The target is the nucleotide exchange factor GrpE from Lactobacillales, and the binder is a nanobody.

Target sequence: ISNIQKRNAKERQDAAKYRSQSLAQNLLNVIDNLERAIASPSESEDAQNLKKGIEMVYESFLYALKEEGIEEIDALDQPFDPTLHHAVQTVPVEEGQEADLVVQVYQKGYKLKDRVLRPAMVIVSQ

Starting binder sequence: QVQLVESGGGLVQAEGSLRLSCLVSGDIFSLAKMGWYRQAPGKQREFVARIRTPSLVYYADSVRGRFTISKDNSKKTLYLQMGSLQPEDTAVYYCRLSYNTGYWGQGTQVTVSS

Predicted starting complex, target first:
Amino acid sequence: ISNIQKRNAKERQDAAKYRSQSLAQNLLNVIDNLERAIASPSESEDAQNLKKGIEMVYESFLYALKEEGIEEIDALDQPFDPTLHHAVQTVPVEEGQEADLVVQVYQKGYKLKDRVLRPAMVIVSQ
Amino acid sequence: QVQLVESGGGLVQAEGSLRLSCLVSGDIFSLAKMGWYRQAPGKQREFVARIRTPSLVYYADSVRGRFTISKDNSKKTLYLQMGSLQPEDTAVYYCRLSYNTGYWGQGTQVTVSS
């Protein structure tokens, strides 16, 4: 009985703590697509002005995510951490580089507080 | 192709101020983490400050309260406002842009005389 009550209290705490998880996972592609749009070259004045508007939306979106405890996983220049990162490729250590560092991010990862929503897909020096 | 060009370094007396600028070419400025690092002669390059968005900024303890990092997406320029400068702040200051991979500027010299 006491063990059941402890488990039920923990489950309610987790449900409240992570209630935005399903929504956040569905929104990760939106973040990726906003970044793709911003990263595209813009040559005309109209395209540059539109891009400035999109950049404001993107920054507001990141702020809203942060307020909910949703953050990008630190990856580039960090030690590889298999709990946060997924190595899709390794490359030889270059002179002056440390081994086992993330040297490139293929796809950004995100976490909700201490729970990984999507690992960062990375290239690691070895 | 991304290029980073620092400016604003120079000689300043202790307790003085300088503002460093880093102009970035290319289309990924607003998407990147931007930062300042510094390297004194004979020492390892060390972290100074980093900005992701105006609400997501971080500072090394040695500069907290004295330095302010900021960026202007429309000018594709990163800034470091340095106040209450001390001789220990003497270093080459480097701009770093981190997106899919990392980019470094060539550096700008800051010299603080007593």

Nobody has run an assay here: the structures and every effect on binding are a model's predictions.

## Trial 1: position 54

We begin in CDR2, the second binding loop of the nanobody, with residues numbered straight along each chain. The mutation is serine in place of Pro54. In the starting design, this proline only grazes the target's Glu59.

The predicted binding verdict for serine at position 54 in the binder: steady. The starting design remains the current lead. Ser54 has no lasting contact with the target in the model. The likely reason is simple: the proline was contributing little, so there was little to lose.

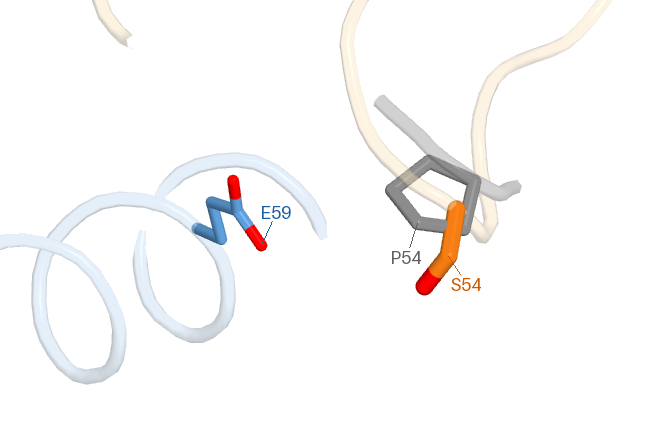
Serine in place of the binder's Pro54, with the target's Glu59 drawn; the old side chain is gray, the new one orange and the target blue. These views use one predicted model apiece and draw its polar contacts as dashes; a bond that most other predictions lack is treated as absent in the text.

## Trial 2: positions 30 and 31

Now CDR1, the first loop, and two mutations together: valine in place of Ser30 and isoleucine in place of Leu31. Ser30 hydrogen-bonds to the target's Glu55 and rests against it. Leu31 sits among the target's Glu35, Ile38, Ala39 and Tyr58.

Once both are introduced, the binder becomes, by prediction, a tighter binder. This candidate is the current lead from here on. Val30 gives up the hydrogen bond and lies against Glu55 and Glu59 of the target. Ile31 keeps Glu35, Ile38 and Tyr58, loses Ala39, and its backbone now hydrogen-bonds to the target's Lys108. A plausible reading is that nonpolar side chains suit a surface that includes Ile38 and Tyr58, but the pair moved together, so neither mutation can claim the gain alone.

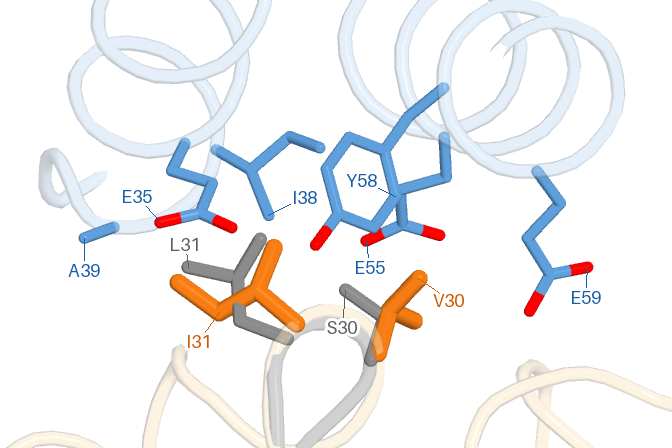
Valine in place of Ser30 and isoleucine in place of Leu31 in the binder, with the target's Glu35, Ile38, Ala39, Glu55, Tyr58 and Glu59.

## Trial 3: positions 31 and 98

We return to position 31 and add one in CDR3, the third loop: lysine in place of Ile31, and histidine in place of Ser98. Ile31 has the contacts we just saw. Ser98 has only a marginal touch on the target's Leu76.

What this double variant does to predicted binding, relative to the current lead, is reduce it, and by a large margin. The lead stays put. The model cannot settle on a reliable placement for this candidate, so there are no new contacts to read. I would suspect the lysine, which puts a charge where an oily side chain was packed, but the histidine came along too and is not cleared.

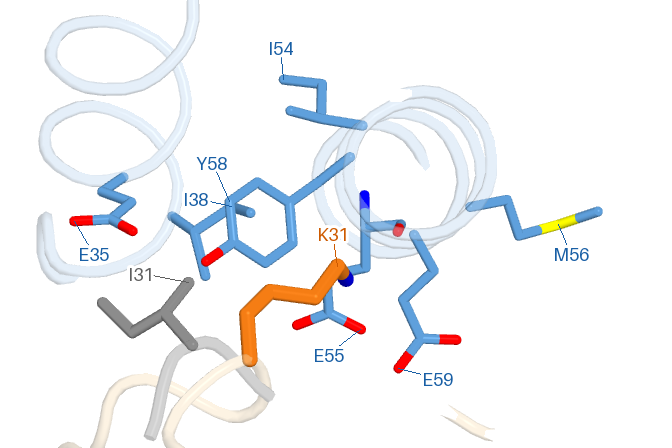
Lysine in place of the binder's Ile31, laid onto the earlier design's pose, with the target's Glu35, Ile38, Ile54, Glu55, Met56, Tyr58 and Glu59.

## Trial 4: position 53

Back to CDR2, for asparagine in place of Thr53. That threonine rests against two target residues, Glu59 and Leu62.

Swapping in asparagine is predicted to leave the binder a weaker binder of the target, so the lead is unchanged. Asn53 holds no steady contact. Elsewhere, the binder's Arg50 gains a salt bridge with the target's Asp74, while the binder's Lys71 loses one with Glu59. The probable cause is at position 53 itself: asparagine is more polar than threonine, and the packing beside Leu62 is gone.

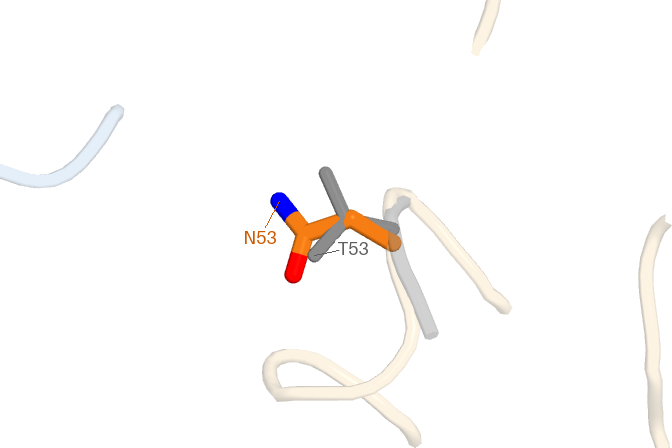
Asparagine in place of the binder's Thr53, with the old binder laid onto the new pose; no target residue is close enough to be drawn.

## Trial 5: position 99

In CDR3, the mutation is glutamine in place of Tyr99. The tyrosine lies against the target's Lys108.

The predicted binding outlook for glutamine at 99: neutral. The lead does not change. Gln99 still meets Lys108, now through a hydrogen bond. Around it, the binder's Val30 shifts its packing from the target's Glu59 towards Ile38, and the Lys71 salt bridge with Glu59 disappears again, this time without a predicted cost. Perhaps one modest contact with Lys108 has simply replaced another; the aromatic ring does not seem essential.

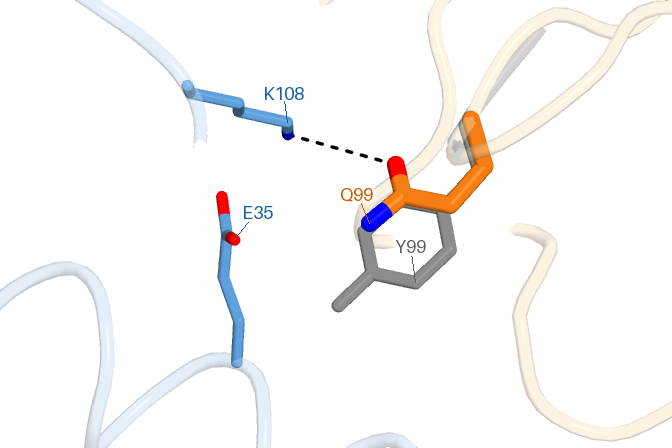
Glutamine in place of the binder's Tyr99, with the target's Glu35 and Lys108.

## Trial 6: position 100

One residue along, we try glycine in place of Asn100. The asparagine pairs with the target's Val105, backbone to backbone.

Against the current lead, the glycine candidate is predicted to be an equal, and the lead stands. The backbone hydrogen bond with Val105 is still there. That fits the chemistry, since glycine removes the side chain but keeps the backbone that makes this contact.

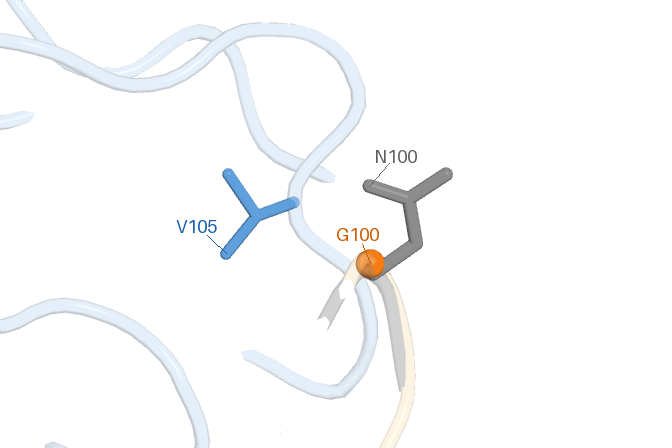
Glycine in place of the binder's Asn100, with the target's Val105.

## Trial 7: position 55

In CDR2 again, a much bigger side chain: tyrosine in place of Ser55. The serine sits against the target's Tyr63.

The predicted binding verdict for tyrosine at 55: steady. We keep the same lead. Tyr55 also packs against Tyr63, and elsewhere the binder's Lys33 loses a salt bridge with the target's Glu72. You might expect two aromatic rings to do better than a serine and a ring, but the prediction shows no net benefit, and the contacts do not say why.

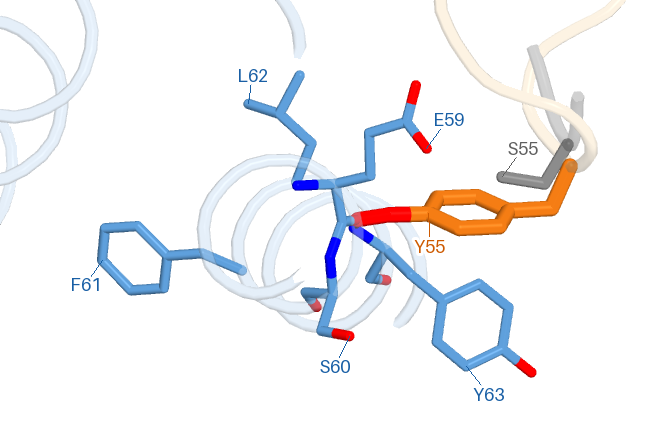
Tyrosine in place of the binder's Ser55, with the target's Glu59, Ser60, Phe61, Leu62 and Tyr63.

## Trial 8: position 31

Here position 31 is changed by itself, with histidine in place of Ile31. Remember what the isoleucine does: it packs against the target's Glu35, Ile38 and Tyr58, and its backbone hydrogen-bonds to Lys108.

Once histidine is introduced, the binder becomes a far weaker binder, according to the model. The lead keeps its isoleucine. Again there is no trustworthy placement, so no new contacts can be described. With a single mutation, the effect does belong to position 31. Histidine is polar, and that probably suits this nonpolar contact poorly.

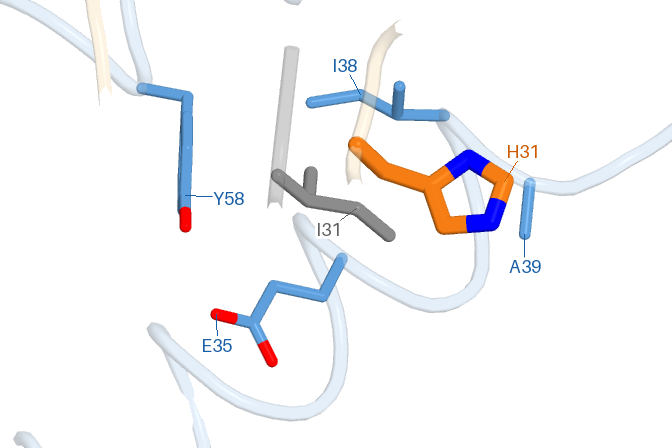
Histidine in place of the binder's Ile31, with the target's Glu35, Ile38, Ala39 and Tyr58.

## Trial 9: positions 30 and 55

Two aromatic side chains go in together: tyrosine in place of Val30, and phenylalanine in place of Ser55. Val30 rests on the target's Glu55 and Glu59, and Ser55 on Tyr63.

What this pair does to predicted binding, relative to the current lead, is reduce it. Nothing is carried forward. Tyr30 packs against the target's Ile38 and Glu55, and Phe55 keeps Tyr63. The binder's Asp27 moves its packing from Ala39 to Lys51, and Lys71 loses its salt bridge with Glu59. Tyrosine at 55 was neutral earlier, so the bulk at position 30 is a reasonable suspect, but phenylalanine was never tried alone.

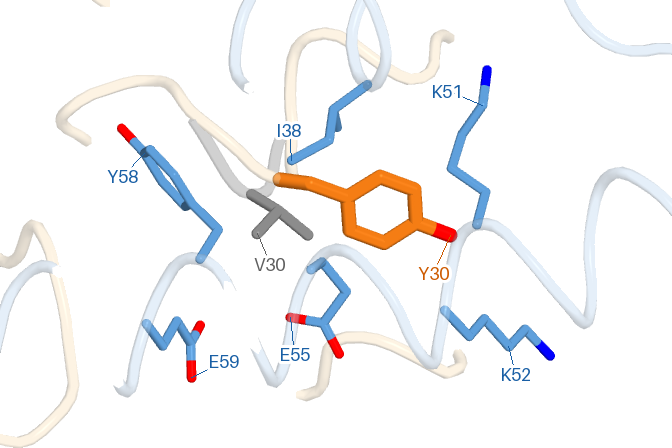
Tyrosine in place of the binder's Val30, with the target's Ile38, Lys51, Lys52, Glu55, Tyr58 and Glu59.

## Trial 10: positions 27 and 31

Both mutations are in CDR1: isoleucine in place of Asp27, and serine in place of Ile31. Asp27 packs on the target's Ala39 and forms a salt bridge with Lys51. Ile31 has its usual nonpolar neighbours and the backbone hydrogen bond to Lys108.

Swapping in this pair is predicted to leave a much weaker binder of the target, and the lead holds. The model offers no dependable pose. Serine is small and polar, so it cannot fill the space isoleucine did, which may be the main trouble. Still, the loss of Asp27's charge happens at the same time, and this candidate cannot separate the two.

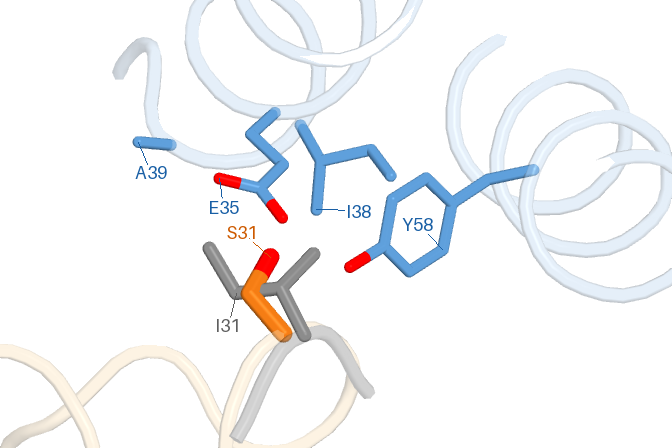
Serine in place of the binder's Ile31, with the target's Glu35, Ile38, Ala39 and Tyr58.

## Trial 11: position 27

Now Asp27 alone, replaced by asparagine. This removes the negative charge while barely changing the size, so it tests the salt bridge with the target's Lys51.

The predicted binding outlook for asparagine at 27: neutral. The lead retains its aspartate. The salt bridge is gone, but Asn27 still packs on Ala39 and its side chain hydrogen-bonds to that residue's backbone. The new hydrogen bond may make up for the lost charge pairing.

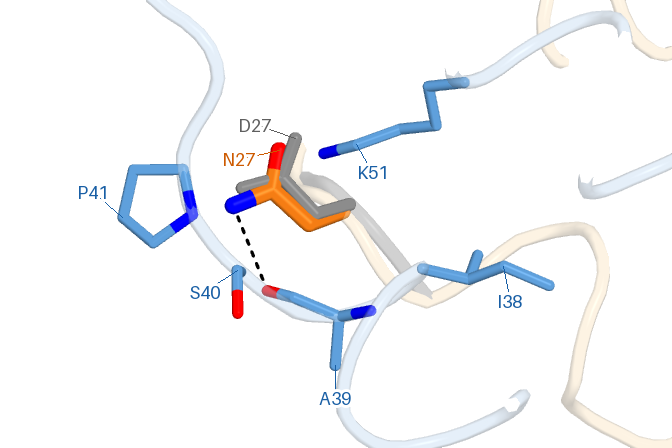
Asparagine in place of the binder's Asp27, with the target's Ile38, Ala39, Ser40, Pro41 and Lys51.

## Trial 12: position 53

We revisit position 53, this time with valine in place of Thr53. The threonine still packs against the target's Glu59 and Leu62.

Against the current lead, the valine candidate is predicted to bind better, and it takes over as the lead. Val53 keeps both contacts and adds Tyr58. Nearby, Pro54 now packs on Glu59, and Val30 trades Glu59 for Ile38. Two salt bridges drop out of the model: Asp27 with Lys51, and Lys71 with Glu59. Valine is close to threonine in size but lacks the hydroxyl, so a less polar side chain beside Leu62 and Tyr58 is the likely benefit.

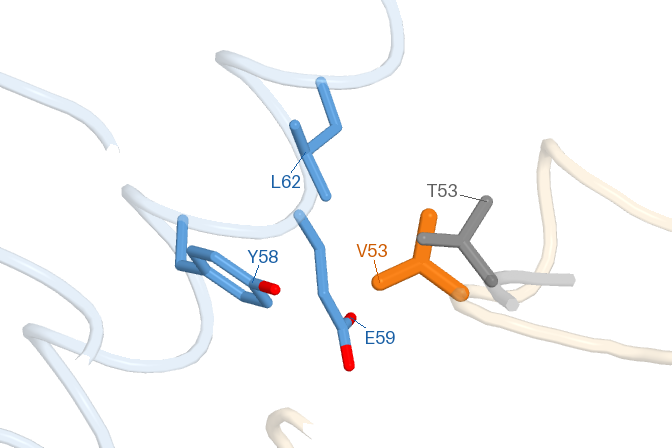
Valine in place of the binder's Thr53, with the target's Tyr58, Glu59 and Leu62.

## Trial 13: positions 30 and 50

On this new lead, two mutations: threonine in place of Val30, and valine in place of Arg50. Val30 packs on the target's Ile38 and Glu55. Arg50 has just a faint contact with Asp74.

The predicted binding verdict for the pair: steady. The lead stays. Thr30 hydrogen-bonds to Glu55 and packs on it, but loses Ile38; Val50 has no steady contact. The model also drops the binder's Lys33 salt bridge with Glu72, and both Arg52's salt bridge with Glu35 and its hydrogen bond to Tyr58. So many losses with no predicted penalty are not explained by the contacts.

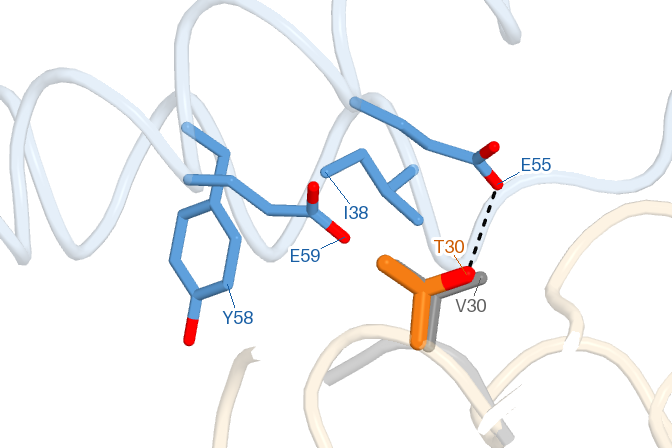
Threonine in place of the binder's Val30, with the target's Ile38, Glu55, Tyr58 and Glu59.

## Trial 14: position 31

Position 31 once more, with threonine in place of Ile31. The isoleucine is packed against the target's Glu35, Ile38 and Tyr58.

Once threonine is introduced, the binder becomes a weaker binder in the model's estimate, though the drop is smaller than with histidine. Isoleucine stays in the lead. Thr31 keeps Glu35 and Ile38 but loses Tyr58. Threonine is smaller and more polar than isoleucine, which fits a partial loss of nonpolar packing.

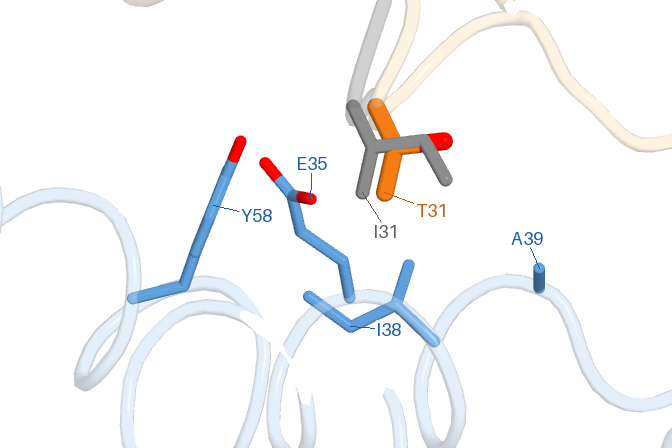
Threonine in place of the binder's Ile31, with the target's Glu35, Ile38, Ala39 and Tyr58.

## Trial 15: position 98

In CDR3, we place asparagine where Ser98 was. The serine scarcely reaches the target's Leu76.

What asparagine does to predicted binding, relative to the current lead, is essentially nothing, so the lead is kept. Asn98 does pack on Leu76, a contact the serine hardly made. A polar side chain against a leucine may simply be worth little.

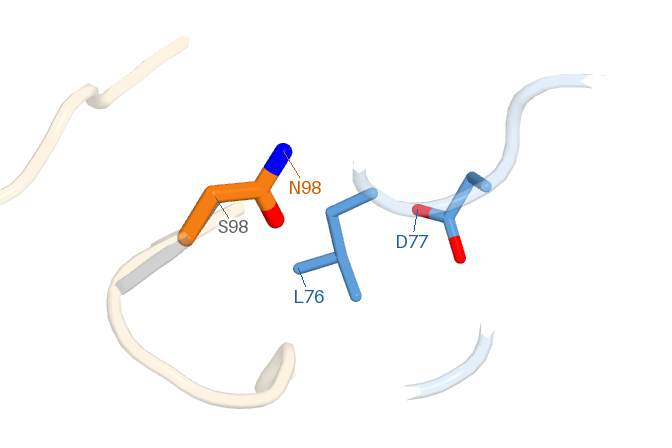
Asparagine in place of the binder's Ser98, with the target's Leu76 and Asp77.

## Trial 16: positions 27 and 96

Two charged positions change together: glutamate in place of Asp27, and valine in place of Arg96. In the current lead, Asp27 makes only light contact with the target's Ile38, Ala39 and Pro41, while Arg96 forms a salt bridge with Asp77.

Swapping in the pair is predicted to leave an equally good binder of the target. The lead is unchanged. Glu27 packs on Ala39 and Pro41 and forms a salt bridge with Lys51; Val96 has no steady contact. Ser55 gains a backbone hydrogen bond to the target's Lys66, and Val30 loses Ile38. One salt bridge gained may offset the one lost, but the pair cannot prove it.

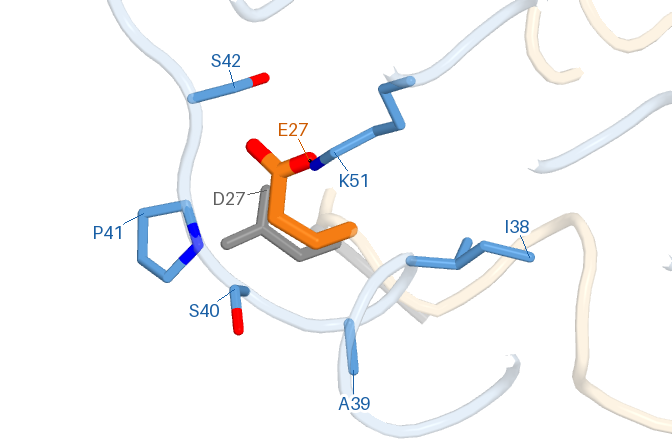
Glutamate in place of the binder's Asp27, with the target's Ile38, Ala39, Ser40, Pro41, Ser42 and Lys51.

## Trial 17: position 100

Back to position 100, with glutamine in place of Asn100. The asparagine has its backbone pairing with the target's Val105.

The predicted binding outlook for glutamine at 100: positive. This candidate becomes the lead. The backbone pairing survives, and Gln100 now also packs on Val105. Its longer side chain probably provides that extra contact. Ser55's backbone hydrogen bond to Lys66 appears here too, but it also appeared in the previous, neutral candidate, so it is a weaker explanation.

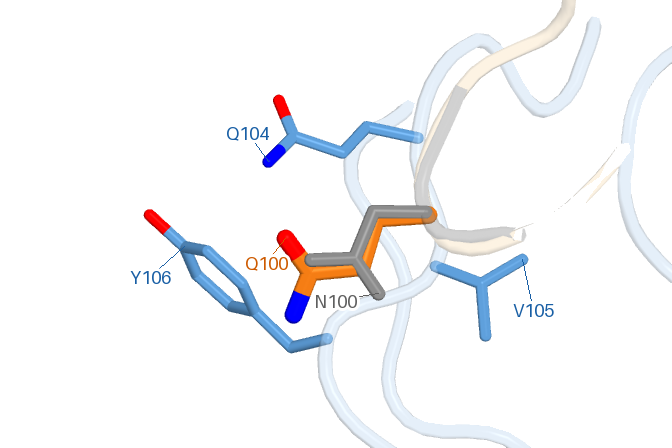
Glutamine in place of the binder's Asn100, with the target's Gln104, Val105 and Tyr106.

## What this target wants from a binder

That was the last trial, and its candidate is the best overall, predicted to bind far better than the starting design. It carries Val30, Ile31, Val53 and Gln100.

Final binder sequence: QVQLVESGGGLVQAEGSLRLSCLVSGDIFVIAKMGWYRQAPGKQREFVARIRVPSLVYYADSVRGRFTISKDNSKKTLYLQMGSLQPEDTAVYYCRLSYQTGYWGQGTQVTVSS

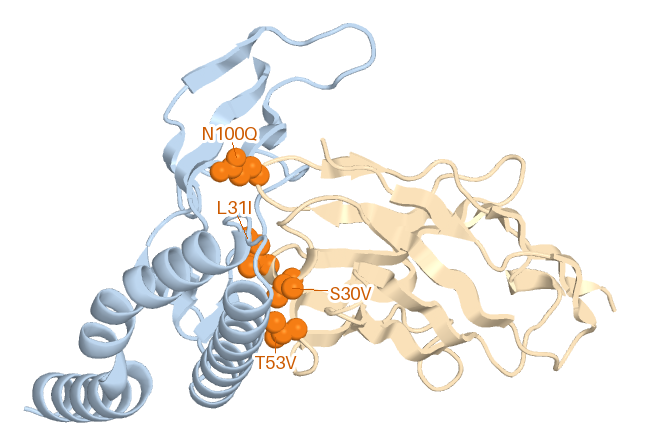
The whole final complex, with the target in pale blue, the binder in pale orange and the side chains that differ from the start as orange spheres.

The predictions favor a nonpolar centre. Position 31 is the most sensitive one tested: it wants a branched, oily side chain against the target's Ile38 and Tyr58. Histidine and threonine each cost binding on their own, and lysine and serine failed in company. Position 53 wants a small nonpolar side chain by Tyr58 and Leu62: valine beats threonine, and asparagine falls behind. At position 30, valine arrived in a winning pair, threonine looks tolerable, and tyrosine is doubtful; all three were tested alongside other mutations.

At position 100, keep the backbone pairing with Val105 and favor a side chain long enough to pack there, as glutamine does.

Around this centre, the final model places the binder's Lys33 and Arg52 opposite the acidic Glu35, Glu72 and Asp74. Those two were never mutated, so keeping them is sensible but untested. Positions 27, 54, 55, 98 and 99 each accept at least one substitution with little predicted change, which makes them freer ground. Above all, avoid polar or charged side chains at 31, and do not judge a candidate by counting salt bridges: several came and went here with no predicted effect.